A binder for this UPF0033 domain-containing protein faces a surface of mixed chemistry, where a helix lies alongside a strand. Nonpolar side chains sit among charged ones, so a partner has to cover the former without leaving the latter stripped of water and unpaired. The binder here is a nanobody, whose three loops, CDR1 to CDR3, can bring different chemistry to different parts of the site.

The target sequence is: MAEQKVDVKGETCPVPLVEARKALRKAAPGDIVEIEGTHPASKKEIPMAVEALGLELVDIQEKNGVWTIKIRK

The starting nanobody is: QVKLEESGGGLVQAGRSLRLSCAASEHIDNLKAMGWFRQAPGKERESVAVIRSPLDRTSYADSVKGRFTISRDNAKKTLYLQMNSLKPEDTAVYYCAARRYGSREFDSWGQGTQVTVSS

The predicted pose of the binder on its target:
């Protein structure tokens, strides 16, 4: 089981979602993908896309305008 | 754990309305679910209404459908329960609860607020 980190701080749509999908495509089953960003719309869009893919959201956090989303492939 | 504080309870005549509020210590869009539960004297605590992330899907107990509405304001970190057409049977302590991602159950609870509906 591996963990990938994706830094999309400062990016706006569609970049955070595109990078999240790209990392998930590369990840093996059971891997963790962690996305870190700042765009409010992407904080909503990424969990919606993860649910549509049938994947597990493990954690969502936000501090000082920086959110993290942890996903299990 | 999320710290939760309920408010808005009180004594009200049947047929009237109340709105409950629940203030949270963190961003509530980080949570997998939030909900309202209630416990009347001598009864088990029951689910009243639940709202689930990320699509804000809602569910309600049959006894409150059409009368109660759960909602939340992410900017204010606040969960609401609008209670219309109140009945004496709605008399209970109402609790706000939250479920974090990765948790199997609701793991954060408020202290409760009393709602009393008189005929």
């Amino acid at each position: 089981m591996a963990e990938q980190k994706v830094d999309v701080k400062g990016e706006t749509c569609p970049v955070p979602l595109v990078e999240a999908r790209k990392a998930l495509r590369k990840a093996a089953p059971g891997d963790i993908v962690e996305i870190e960003g700042t765009h409010p719309a992407s904080k909503k869009e990424i969990p919606m896309a993860v649910e549509a893919l049938g994947l597990e959201l493990v954690d969502i956090q936000e501090k000082n305008g920086v959110w993290t989303i942890k996903i299990r492939k | 754990q999320v710290k939760l504080e309920e408010s808005g309870g009180g004594l009200v005549q049947a047929g009237r309305s109340l709105r409950l509020s629940c203030a949270a210590s963190e961003h509530i869009d980080n949570l997998k679910a939030m909900g309202w539960f209630r416990q009347a004297p001598g009864k088990e605590r029951e689910s009243v209404a639940v709202i689930r992330s990320p699509l804000d899907r809602t569910s309600y107990a049959d006894s409150v459908k059409g009368r109660f509405t759960i909602s939340r304001d992410n900017a204010k970190k606040t969960l609401y329960l609008q209670m219309n057409s109140l009945k004496p049977e709605d008399t209970a302590v109402y609790y706000c609860a939250a479920r974090r991602y990765g948790s199997r159950e609701f793991d954060s609870w408020g202290q409760g607020t009393q709602v009393t509906v008189s005929s």

Residues are numbered sequentially along each chain, without an antibody numbering scheme. Every structure and outcome described here is computed, and none has been confirmed by experiment.

The target's helix presents Lys43, Pro47, Met48 and Glu51, and its strand runs from Leu57 to Glu62. At the outset, the nanobody's CDR1 lays His27 against Glu62, pairs Asp29 with Lys43 and sets Asn30 between helix and strand. Pro54 and Leu55 of CDR2 rest on the helix, and Tyr101 of CDR3 on the strand. Each trial mutates the working design, the best found so far, and is compared with it.

The first trial changes leucine 55 to tyrosine and arginine 104 to lysine, and with these introduced, predicted affinity rises. Leu55 lay only against the target's Met48. Tyrosine keeps that contact, extends to Glu51 and forms a hydrogen bond to the Met48 backbone. A ring tipped with a hydroxyl plausibly suits a patch that is part greasy and part polar. Position 104 makes no steady contact as either residue, which points toward the tyrosine, although the mutations are not tested separately. Both enter the working design.

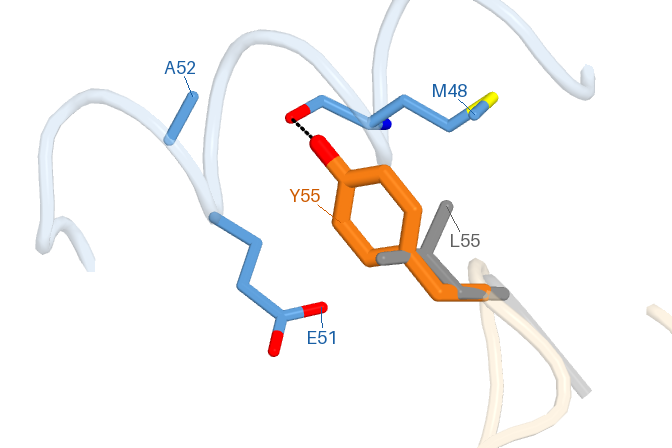
Leucine 55 to tyrosine beside the target's Met48, Glu51 and Ala52, with the old side chain in gray, the new one in orange and target residues in blue. In every panel, a dashed line is a polar contact in that particular model; the text follows the consensus of the predictions, so the two can differ.

The isoleucine 28 to threonine variant is expected to gain affinity for the target. Neither side chain at this CDR1 position touches the target consistently, so the contacts offer no explanation. The smaller, more polar threonine may influence how the loop sits. It is carried forward.

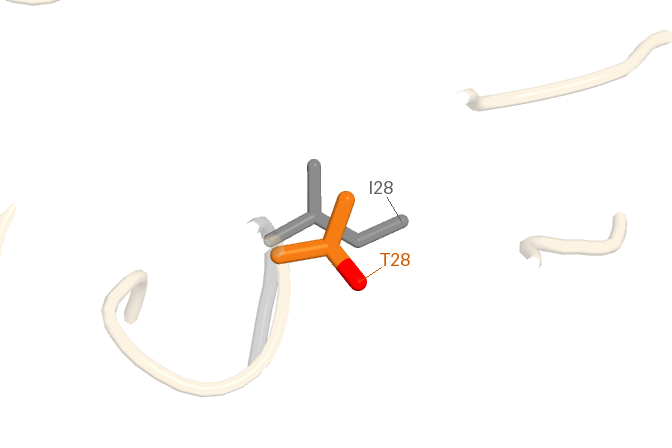
Isoleucine 28 to threonine, with no target residue near enough to be drawn.

Mutating asparagine 30 to tyrosine lowers predicted affinity sharply. The nanobody's Asn30 hydrogen-bonds to the target's Lys43 while nestling against Ile60 and Gln61, whereas the variant cannot be placed on the target with confidence. A long, rigid ring is probably a poor substitute for a compact amide here. Asparagine stays.

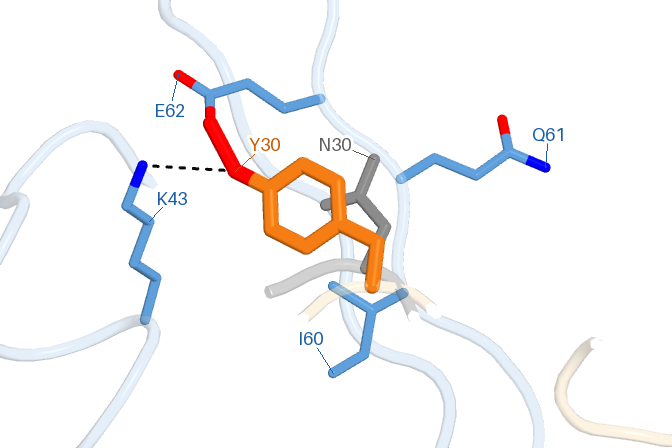
Asparagine 30 to tyrosine, with the target's Lys43, Ile60, Gln61 and Glu62.

The serine 53 to histidine variant gains a great deal of modelled affinity. Serine at this CDR2 position only grazed the target's Glu51, while histidine lies against Pro47. Flat rings pair well with the nonpolar face of a proline, and the imidazole seems to cover helix surface that serine was too short to reach. His53 joins the working design.

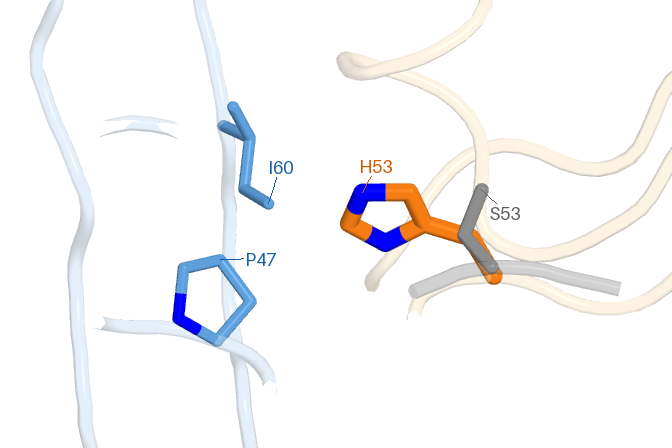
Serine 53 to histidine, with the target's Pro47 and Ile60.

In the glycine 102 to valine variant, the predicted interaction is greatly weakened. Gly102 of CDR3 just brushes the target's Val58, and adding a branched side chain leaves no reliable binding geometry. There may be no room for it, or the loop may need a backbone shape that glycine adopts more easily. The mutation is dropped.

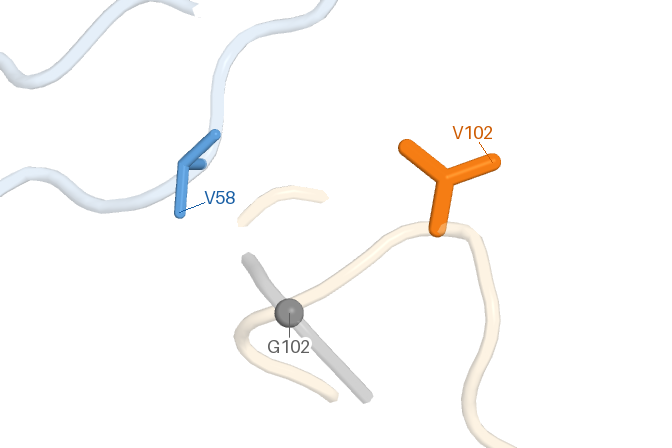
Glycine 102 to valine near the target's Val58, with the variant laid onto the earlier design's pose.

After proline 54 to methionine and tyrosine 101 to arginine, the nanobody is predicted to hold the target far more loosely. Pro54 had rested on the target's Pro47 and Met48, and Tyr101 on Leu57, Asp59 and Ile60. The variant has no convincing placement. Rings give way to flexible chains on both helix and strand, one bringing a charge to a largely nonpolar spot, and the blame cannot be divided. Neither mutation is kept.

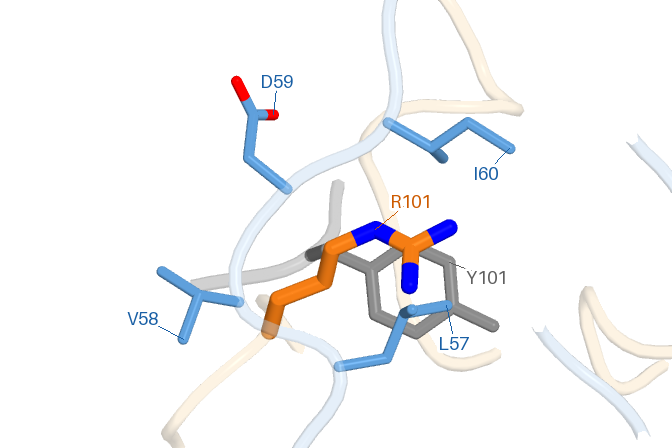
Tyrosine 101 to arginine, with the target's Leu57, Val58, Asp59 and Ile60.

With tyrosine 55 to leucine and tyrosine 101 to phenylalanine introduced, computed affinity falls steeply. Leucine still meets the target's Met48 but gives up the backbone hydrogen bond and the contact with Glu51, and the nanobody's His53 leaves Pro47. Phenylalanine retains the old strand contacts and adds Val58. The visible losses are thus on the helix, though the missing hydroxyl at position 101 could also matter. Both tyrosines remain.

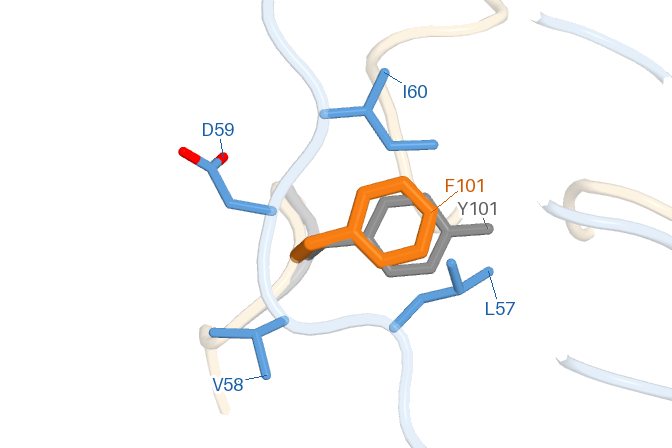
Tyrosine 101 to phenylalanine, with the target's strand from Leu57 to Ile60.

The variant combining tyrosine 101 to phenylalanine with glycine 102 to leucine is expected to lose much of its affinity. The nanobody settles in a different pose. Phe101 leaves the target's Asp59 and Ile60 to lie on Pro47, Glu51 and Leu57, while Leu102 meets the target's Gly54 and Leu55. Together with the valine result, this suggests that the original arrangement has trouble accommodating bulk at position 102, although leucine is not tried alone. The pair is set aside.

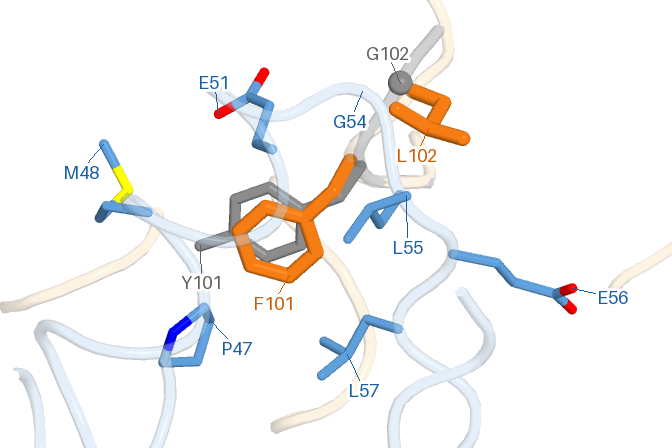
Tyrosine 101 to phenylalanine and glycine 102 to leucine, with the old binder laid onto the new pose near the target's Pro47, Met48, Glu51 and Gly54 to Leu57.

Changing proline 54 to phenylalanine brings a large drop in predicted affinity. Proline's snug contact with the target's Pro47 and Met48 gives way to a complex with no well-defined pose. Phenylalanine is nonpolar too, but it is much larger and lacks proline's restraint on the backbone, so shape and loop rigidity may count for more than hydrophobicity. Proline is retained.

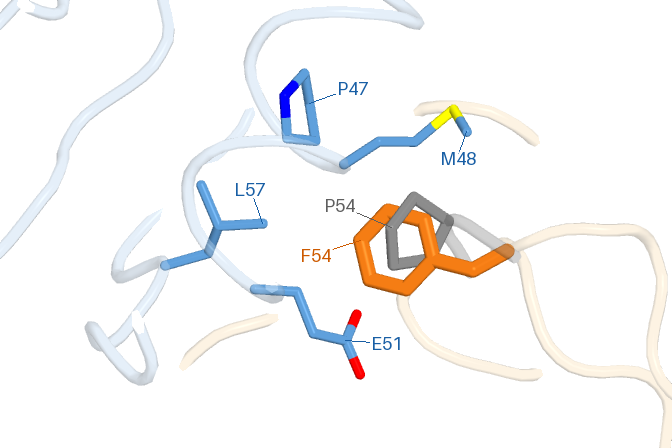
Proline 54 to phenylalanine, with the target's Pro47, Met48, Glu51 and Leu57.

The asparagine 30 to tryptophan variant loses modelled affinity by a wide margin. The indole spreads over the target's Lys43, Ile60, Glu62 and Trp67 and hydrogen-bonds to Glu62, but asparagine's hydrogen bond to Lys43 and its contact with Gln61 are gone. Broader contact need not mean a better fit. Since tyrosine also fares badly, the position appears to prefer a small polar partner for the lysine, and Asn30 stays.

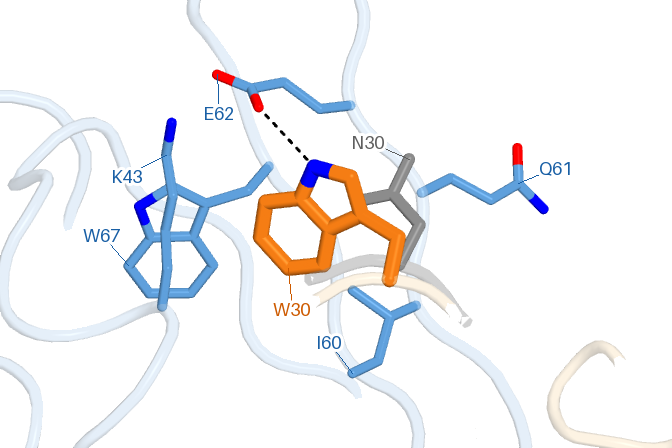
Asparagine 30 to tryptophan, with the target's Lys43, Ile60, Gln61, Glu62 and Trp67.

In the proline 54 to leucine variant, the computed interaction is weakened. Leucine keeps the target's Pro47 and Met48 and reaches Glu51, and the nanobody's Arg100 gains a salt bridge to Asp59. Next door, however, Tyr55 loses both its hydrogen bond to the Met48 backbone and its contact with Glu51. Proline may therefore serve partly to position its neighbor. The working design is unchanged.

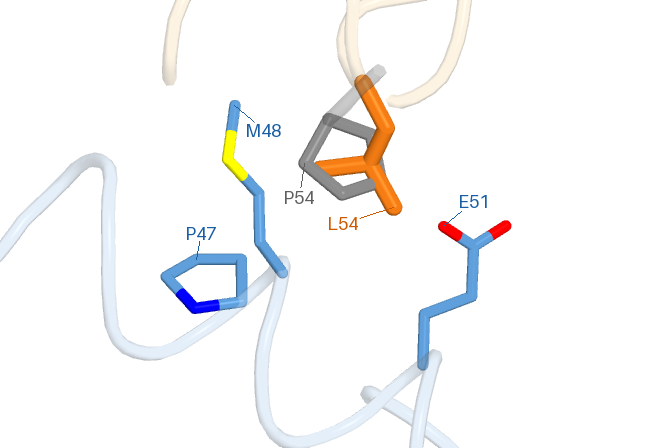
Proline 54 to leucine, with the target's Pro47, Met48 and Glu51.

After proline 54 to leucine together with tyrosine 55 to asparagine, the predicted grip on the target is much looser. The contacts of these residues with the target's Pro47, Met48 and Glu51 are replaced by an uncertain pose. The loss exceeds that for leucine alone, suggesting that a short amide, though able to hydrogen-bond, cannot replace the ring's cover of Met48. Both mutations are discarded.

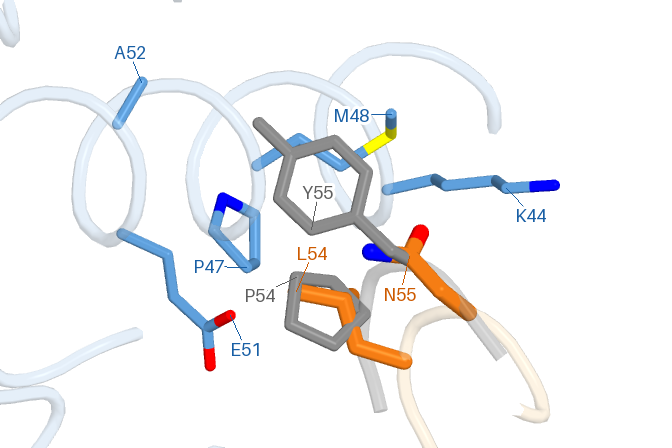
Proline 54 to leucine and tyrosine 55 to asparagine, with the target's Lys44, Pro47, Met48, Glu51 and Ala52.

With arginine 57 to lysine introduced in CDR2, predicted affinity holds about steady. In the working design, the nanobody's Arg57 forms a salt bridge with the target's Glu51, whereas lysine makes no lasting contact. The bridge apparently adds little, as is common for ion pairs that compete with water. Lysine offers no clear advantage, so arginine remains.

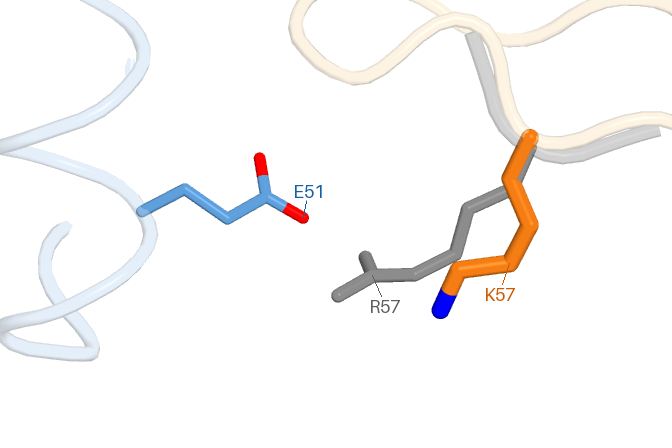
Arginine 57 to lysine, with the target's Glu51.

The tyrosine 101 to tryptophan variant is expected to lose considerable affinity. Tryptophan lies on the same target residues, Leu57, Asp59 and Ile60, but the nanobody's Tyr55 slips off Glu51. The larger ring may nudge the whole binder, though so modest a change in contacts does not fully explain the loss. Tyrosine is kept.

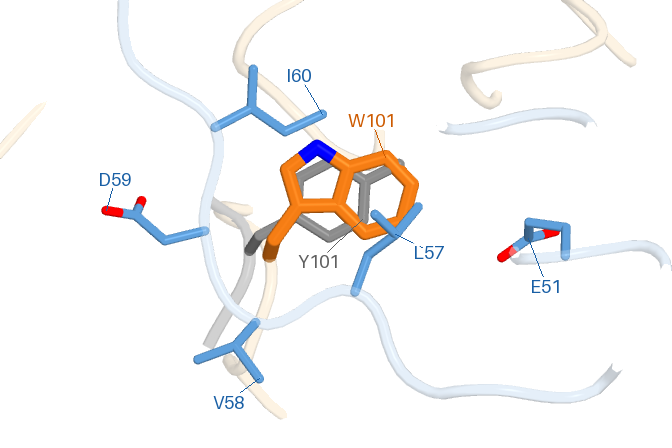
Tyrosine 101 to tryptophan, with the target's Glu51 and Leu57 to Ile60.

Mutating proline 54 to aspartate lowers computed affinity severely, and no dependable pose emerges. Where proline covered the target's nonpolar Pro47 and Met48, a carboxylate would have to shed water and sit near the like-charged Glu51. That probably compounds the loss of proline's shape, and the mutation is not adopted.

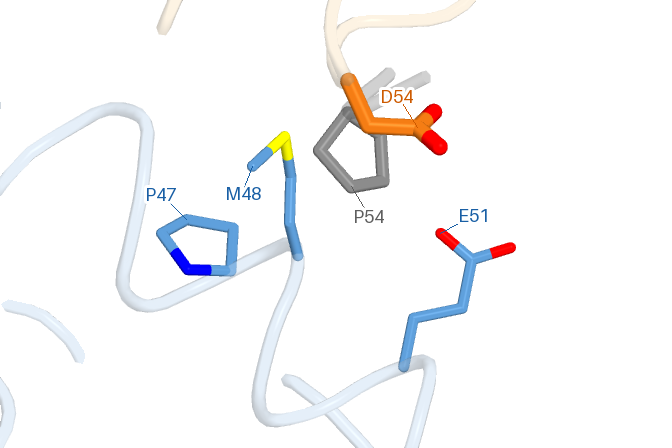
Proline 54 to aspartate, with the target's Pro47, Met48 and Glu51.

The variant carrying arginine 100 to phenylalanine and tyrosine 101 to tryptophan loses much of its predicted affinity. Arg100 only skimmed the target's Gln61, while Tyr101 lay along Leu57, Asp59 and Ile60, and with both replaced the binding mode is unresolved. Tryptophan is already costly alone, so the most that can be said of phenylalanine is that it provides no rescue. Neither goes forward.

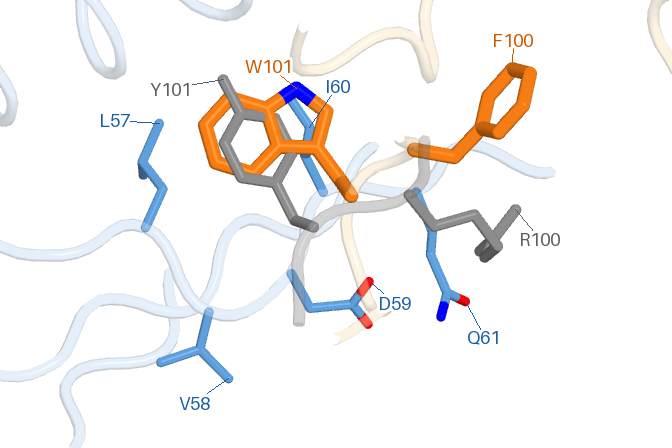
Arginine 100 to phenylalanine and tyrosine 101 to tryptophan, with the target's strand from Leu57 to Gln61.

In the variant with tyrosine 55 to glycine and arginine 57 to glutamine, the modelled interaction is far weaker. Glycine scarcely reaches the target's Met48, forfeiting tyrosine's packing and hydrogen bond, and glutamine does not sustain the contact with Glu51. Because the salt bridge seemed dispensable in the lysine variant, the missing ring is the likelier cause, though glutamine is untested alone. Both are left out.

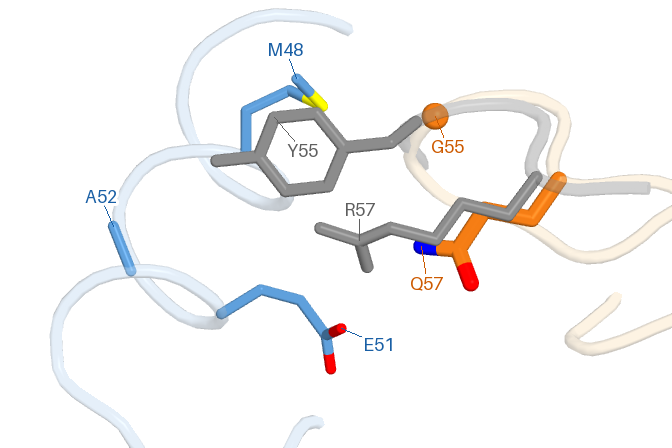
Tyrosine 55 to glycine and arginine 57 to glutamine, with the target's Met48, Glu51 and Ala52.

The best design overall is the one reached in the fourth trial, combining isoleucine 28 to threonine, serine 53 to histidine, leucine 55 to tyrosine and arginine 104 to lysine. Its interface is modelled with confidence, and its predicted affinity is far above that of the starting nanobody.

Its sequence is: QVKLEESGGGLVQAGRSLRLSCAASEHTDNLKAMGWFRQAPGKERESVAVIRHPYDRTSYADSVKGRFTISRDNAKKTLYLQMNSLKPEDTAVYYCAARRYGSKEFDSWGQGTQVTVSS

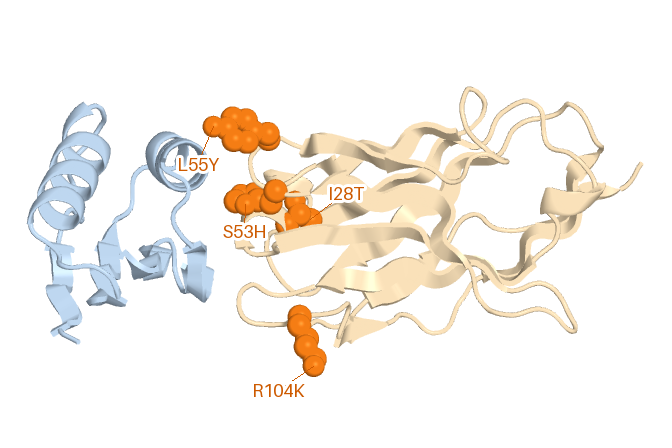
The final complex, with the target in pale blue, the binder in pale orange and the side chains that differ from the start as orange spheres.

On the target's helix, the predictions favor a close-fitting run of rings from the binder: histidine at 53 against Pro47, proline at 54 over Pro47 and Met48, and tyrosine at 55 covering Met48 and Glu51 while hydrogen-bonding to the backbone. Toward the strand, they favor a compact asparagine at 30 to engage the target's Lys43, tyrosine at 101 across Leu57, Asp59 and Ile60, and glycine at 102. The salt bridge from the binder's Arg57 appears optional, and Thr28 helps for reasons the contacts do not reveal. The predictions argue against large aromatics at 30, replacing Pro54, shrinking Tyr55, enlarging Tyr101 and adding bulk at 102. At this site, extra contact does not appear to repay the loss of a well-placed hydrogen bond or the displacement of a neighbor.